Designing a minibinder for a plant thioesterase domain

The target is a thioesterase domain-containing protein from the Pentapetalae, a group of flowering plants. Its site consists of an exposed strand edge and the helices beside it.

Target sequence: MAKTSAIDNSPPSKEDSSYPISVSKSSSPEVVEGVHRFFNNVGISAFIPENNQSKDFYSDILRYLLKAASVQRGRISCVFSVQPVVANYYGGLHGSAVAAIAERVGIACARTIVAEDKEIFLGELSISYLSAAPQKEVLVVDGSVVRSGRNLTVVAMEFKIKRTGKLGFTARATFYHMPPAKL

Starting binder, 70 residues: MIERYDLRIRLPEPDPDADEFDLTIDVVVTDADGREYPFEVRRTVTREQIRRGVNIAGRVARDALEQLGL

Co-folded model of the target and the binder:
């Protein structure tokens, strides 16, 4: 059963949902499984069965550029590479990409708490654009559940440049919980 | 020059029977003197877009920020 290309550093070509997941060294098999479930539950490719790159640019980009670094109940840390494809005219991360990342990280963070049989819907997303994130930088995006009840979950997020620790953006998202009766 | 800006996307609480949702996007631009300039943009999204997992925030923020030259 040996594969001849044991070390292949090429990115996955046209396959989706198979991100290599970086998990902390202290991860147990349960945590590793939780991280895999988190990526599947974010559902970028699973929720877009007709997905092609022309229909939802950010979902395709985030599948490749946004990676989970750690996942816990109510907390997530992700890394995002600022590539030219998501840069604005000034060479910094486009403000709409920040919103796209915040939606995905916020949903993923909420999924670590909200029961599997509930759908979650974005009700509000607030973002402060404080400092530019230049191309070639890596952002650490940390999300944490601030409050979770029967009908609402609130996630706070901070985007920091990994190299310097500088805070570029903050976000807060509120999600409604819905039973799955209407899909 | 722009010192910072803030964006807020708001959806009404979902009506289980609704197929369209009106979004409000508020943008507040703050200049170097601390003066604030509010803008409001409105958009409609469909339940089908939400079911397909379209990144709503990225889509509507692009529209709103582009309209403002940001």
């Amino acid at each position: 059963m040996a594969k001849t290309s044991a070390i292949d550093n090429s990115p996955p070509s046209k396959e989706d949902s198979s991100y290599p997941i970086s998990v902390s060294k202290s991860s147990s098999p349960e945590v590793v499984e939780g991280v895999h479930r988190f990526f599947n539950n974010v559902g970028i490719s699973a929720f877009i069965p007709e997905n092609n790159q022309s229909k939802d640019f950010y979902s395709d980009i985030l599948r490749y550029l946004l990676k989970a670094a750690s996942v816990q109940r109510g907390r997530i840390s992700c890394v995002f590479s600022v590539q030219p494809v998501v840069a604005n005219y000034y060479g910094g991360l486009h403000g709409s990409a920040v919103a796209a990342i915040a939606e995905r990280v916020g949903i993923a963070c909420a999924r670590t708490i909200v029961a599997e049989d509930k759908e979650i819907f974005l009700g509000e997303l607030s973002i402060s654009y404080l400092s530019a994130a230049p191309q070639k930088e890596v952002l650490v995006v940390d999300g944490s559940v601030v409050r979770s009840g029967r009908n609402l979950t609130v996630v706070a997020m901070e985007f920091k440049i990994k190299r310097t620790g500088k805070l570029g953006f903050t976000a807060r998202a509120t999600f409604y919980h819905m039973p799955p009766a209407k899909l | 020059m722009i010192e910072r800006y803030d964006l807020r996307i708001r959806l009404p609480e979902p009506d289980p029977d609704a197929d369209e949702f009106d979004l409000t996007i508020d943008v507040v631009v703050t200049d170097a003197d601390g003066r604030e300039y509010p803008f409001e943009v409105r958009r409609t999204v469909t339940r089908e877009q939400i079911r397909r997992g379209v990144n709503i925030a990225g889509r509507v923020a692009r529209d709103a920020l582009e309209q403002l030259g940001l």

The binder's first strand pairs with the target's backbone from G123 to Y129, while its second helix and the preceding loop meet target residues around D56, S96 and E103. All structures and outcomes here are computed, so every statement about binding is a prediction rather than a measurement.

The first trial is N55T, in the binder loop before the second helix. N55 packs against target Y58 and A100 and makes hydrogen bonds involving the backbone with D56 and A100. The computed result is much weaker binding, and the starting design remains the current lead. Threonine keeps the packing and bonds to D56, but loses the bond to A100, probably because its short, branched side chain cannot reach as asparagine's amide does.

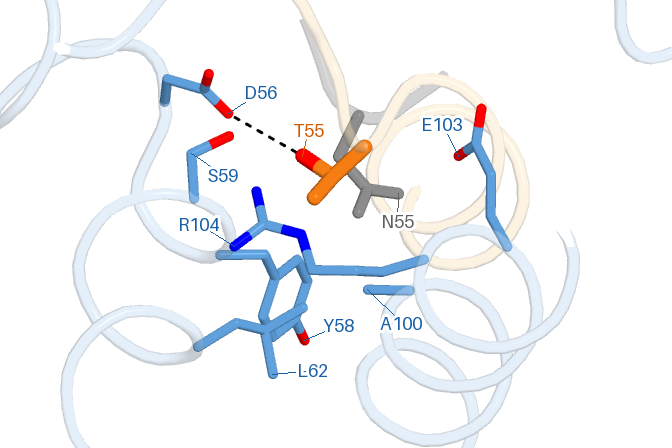
N55T near target D56, Y58 and A100, with the old side chain gray, the new one orange and target residues blue. Dashes in these pictures mark polar contacts in a single prediction; some don't hold up in repeat predictions, and the text doesn't count them.

Trial 2 makes L7M in the binder's first strand, where leucine pairs backbone to backbone with target I127. In summary, the prediction is an improvement, and M7 is carried forward. The pairing persists, while binder N55 gains contact with target R104 and binder L65 with target S96. Flexible methionine may let the binder settle better, though its own contacts do not explain the gain.

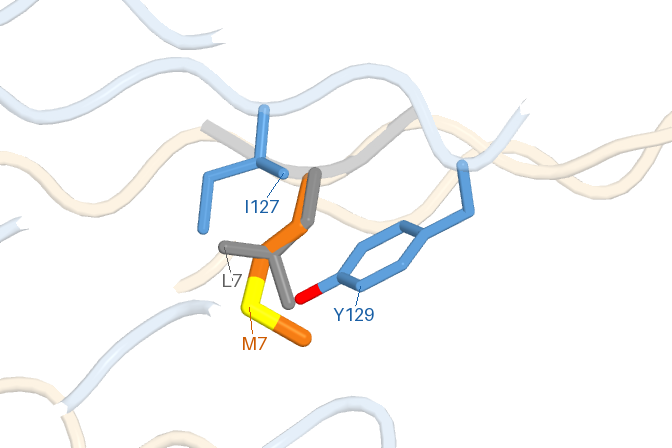
L7M with target I127 and Y129.

Trial 3 combines N55H and R62M. In the current lead, N55 touches target D56, Y58, S59, A100, E103 and R104, and R62, in the second helix, rests on target S96. If both are introduced, binding is expected to weaken. M62 adds contact with target Y58, but H55 retains only D56 and S59, and the neighbouring binder G53 loses its hydrogen bond to target R104. The ring may fit poorly where the amide sat, although the two substitutions are not tested separately.

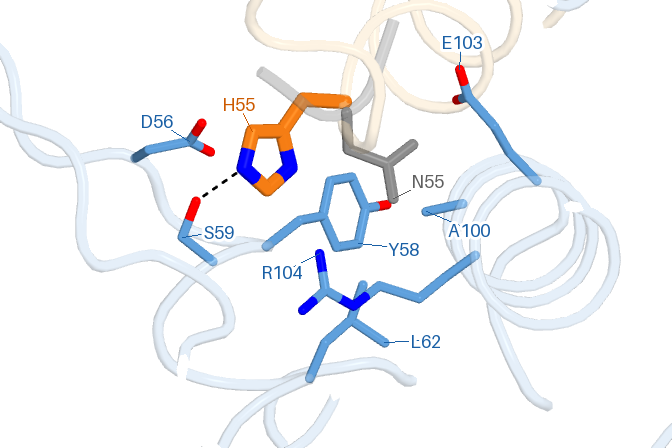
N55H among target D56, S59, A100 and R104.

Trial 4 is R59N, at a second-helix residue that only grazes target K55, D56 and Y58. Its predicted effect, judged against the current lead, is neutral, and it is not kept. Asparagine lies against target D56, while binder N55 loses contact with target E103. The arginine apparently contributes little.

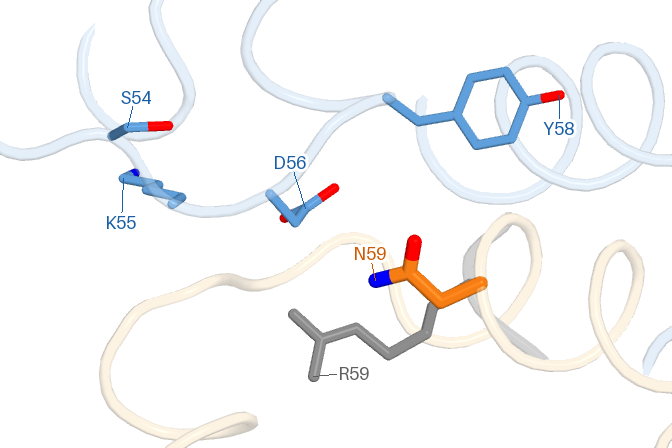
R59N beside target K55, D56 and Y58.

Trial 5 makes L65V further along that helix, where leucine lies over target H94, G95 and S96. With valine present, the binder's modelled hold stays about the same, so leucine remains. V65 still covers H94 and G95, suggesting that a smaller hydrophobic group is enough here.

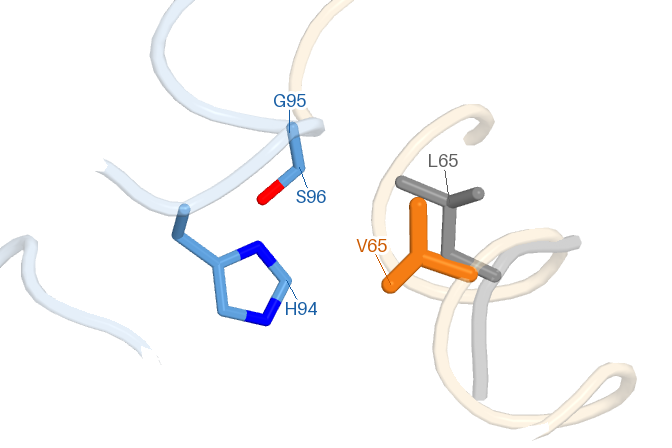
L65V over target H94, G95 and S96.

Trial 6 pairs Y5T with I9R in the first strand. Y5 and I9 make backbone hydrogen bonds and packing contacts with target Y129 and L125, respectively. The calculation gives much weaker binding. The binder shifts, neither new residue holds a steady contact, and binder M7 loses its pairing with target I127. A charge facing hydrophobic L125 is a plausible cause, but Y5T may share the responsibility.

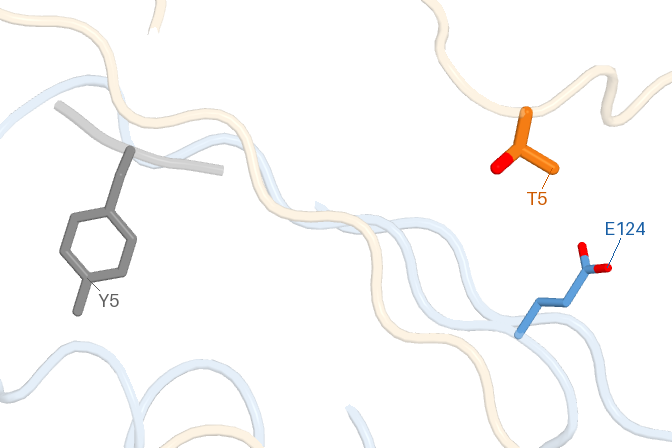
Y5T near target E124, with the old binder laid onto the new pose.

Trial 7 makes I9E alone, replacing the isoleucine that pairs with and packs against target L125. The prediction amounts to a large setback. Again the pose shifts: E9 has no stable partner, binder Y5 leaves target Y129, and binder D26, in the second strand, now pairs with target G123. With both charges faring badly, the likely lesson is that position 9 needs a hydrophobic side chain to hold the strands in register.

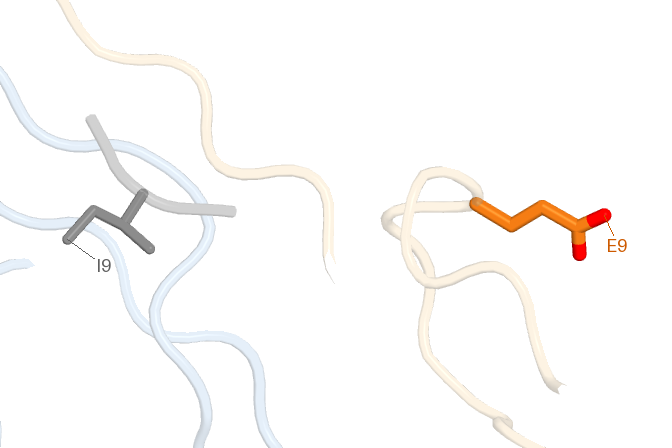
I9E, with the old binder laid onto the new pose and no target residue close enough to draw.

Trial 8 is D26T, at a second-strand position with no lasting target contact in the current lead. If threonine is introduced, predicted binding stays about the same, and the substitution is set aside. T26 also stays clear of the target, which probably explains the indifference.

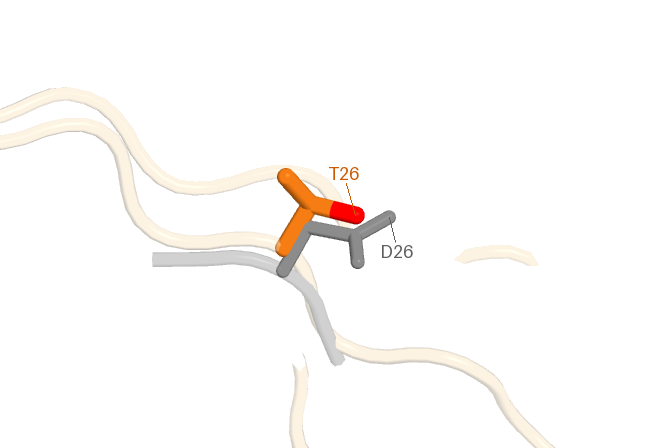
D26T, with no target residue near enough to show.

Trial 9 combines N55T and R59D. N55 bridges the target's D56 region and its helix around A100, whereas R59 skims target K55, D56 and Y58. The computed effect on binding is a reduction. T55 touches only target D56, binder G53 loses its bond to target R104, and D59 puts a negative charge near D56. Threonine has already fared poorly alone, so repulsion is at most a possible extra cost.

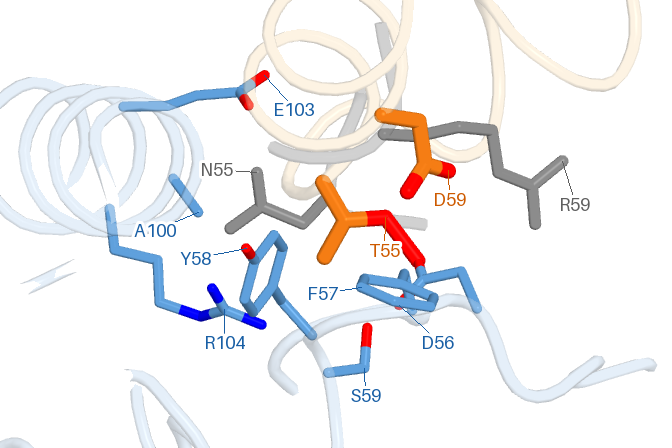
N55T and R59D near target D56, Y58 and A100.

Trial 10 makes D6Y and V54L. In the first strand, D6 hydrogen-bonds to and packs against target S128, while loop residue V54 leans on target D56. With both present, the binder's hold is predicted to loosen greatly. Y6 lies on target S126 and I127 without the S128 bond, and L54 moves to target F38, V42 and I107. Binder I9 loses its packing on target L125, and binder G53 its bond to target R104. The new hydrophobic contacts seem to come at the expense of the original fit, though neither substitution can be singled out.

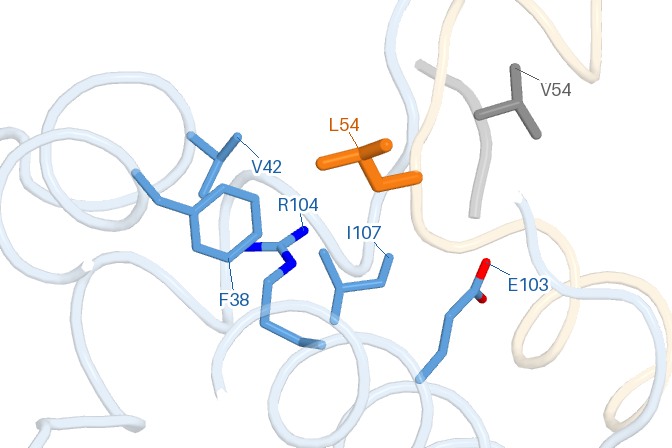
V54L with target F38, V42 and I107, the old binder laid onto the new pose.

Trial 11 makes M7I and L11V in the first strand. M7 pairs with target I127, and L11 pairs with target G123 and packs on F121, L122 and G123. Binding is computed to be weaker. Both pairings survive, and I7 even adds packing on target I127 and Y129, but the distant contacts gained with L7M disappear. Side chains branched close to the backbone may seat the strand differently, yet the local contacts offer no clear explanation.

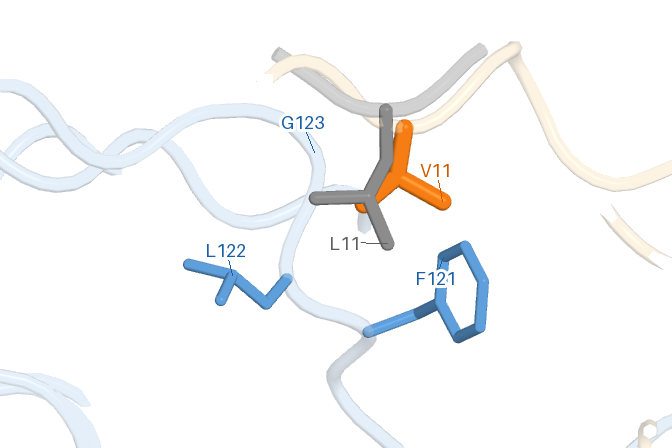
L11V against target F121, L122 and G123.

Trial 12 combines R47L and R62Q. R47, in the first helix, touches target L183, and R62 touches target S96. Overall, the predicted change is neutral, and neither is kept. L47 has no steady partner, while Q62 retains S96, so neither positive charge appears essential in this design.

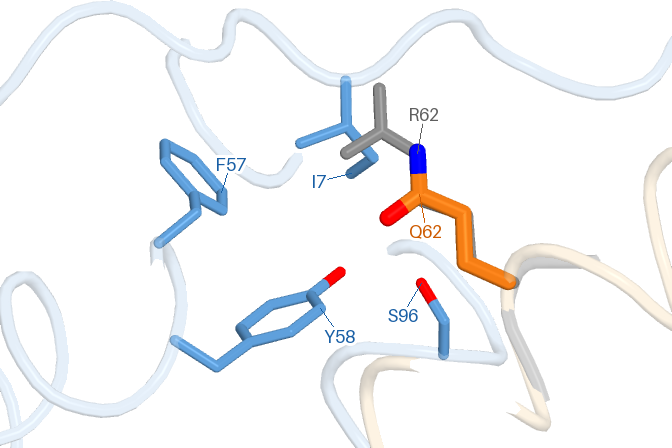
R62Q near target Y58 and S96.

Trial 13 is L65F, enlarging the residue over target H94, G95 and S96. If phenylalanine goes in, binding is expected to change little, so leucine stays. The ring keeps those contacts and reaches target Y129. Together with the valine result, this suggests a patch that accepts hydrophobic groups of various sizes.

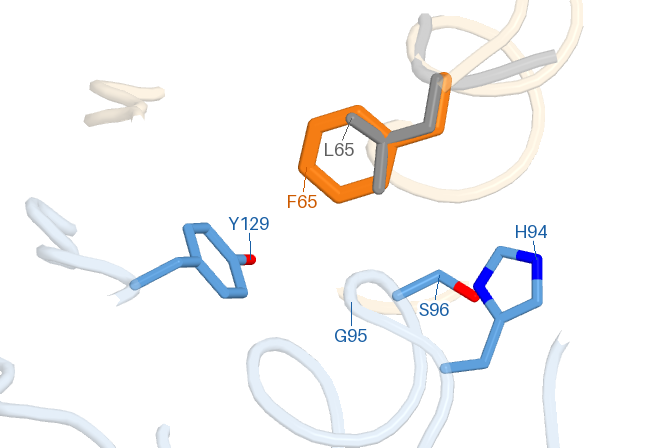
L65F with target H94, G95, S96 and Y129.

Trial 14 makes R52N in the first helix, where arginine brushes target N52, Q53 and S54. The modelled effect is neutral, and the current lead stands. The new asparagine makes no consistent contact, as might be expected at the rim of an interface.

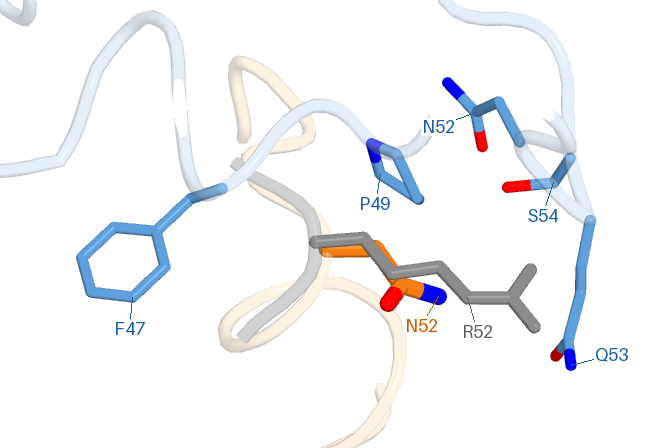
R52N near target N52, Q53 and S54.

Trial 15 makes Y5R and L70Q. Y5 pairs with and packs against target Y129, while L70, at the binder's end, has no steady contact. With both present, the predicted hold tightens, and both are carried forward. R5 keeps the backbone pairing without the packing, and Q70 just reaches target H94. Binder R4 and M7 now pack on target Y129, and binder P16 on target P179, though a few contacts elsewhere lapse. Neighbours may compensate for the lost ring, and glutamine may suit an exposed end, but the credit cannot be divided.

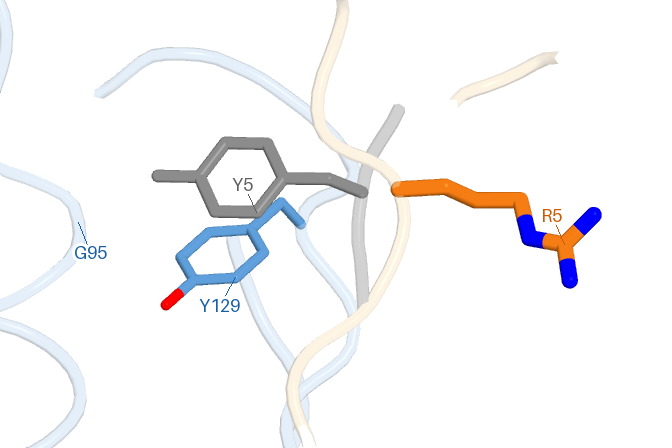
Y5R beside target G95 and Y129.

The best design overall carries L7M, Y5R and L70Q, and is predicted to bind far better than the start, with a confidently modelled interface.

Final binder: MIERRDMRIRLPEPDPDADEFDLTIDVVVTDADGREYPFEVRRTVTREQIRRGVNIAGRVARDALEQLGQ

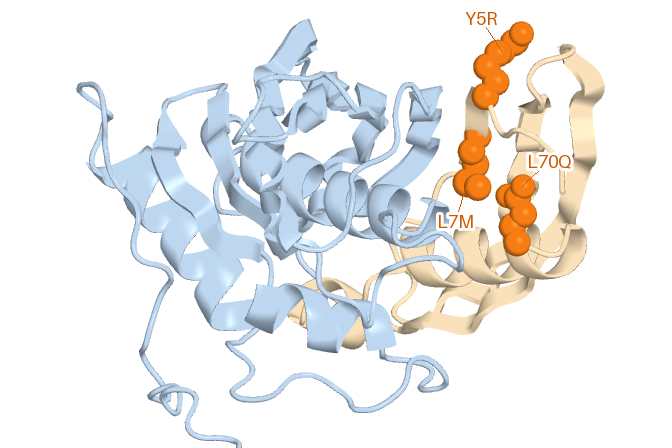
The final complex, with the target pale blue, the binder pale orange and the side chains that differ from the start as orange spheres.

For this target, the predictions favor a binder strand whose positions 5, 7, 9 and 11 pair with target Y129, I127, L125 and G123. They favor methionine at 7 and hydrophobic isoleucine at 9, and support keeping L11 against target F121 and D6 bonded to target S128. Position 5 can do without a ring, as arginine serves there alongside Q70. On the helical side, they favor asparagine at binder position 55, bonded to the backbone of target A100, while position 65 accepts small or large hydrophobic groups and positions 26, 52 and 59 look permissive. They argue against charge at 9, threonine or histidine at 55, the pairs D6Y with V54L and M7I with L11V, and added packing that comes at the cost of the existing fit.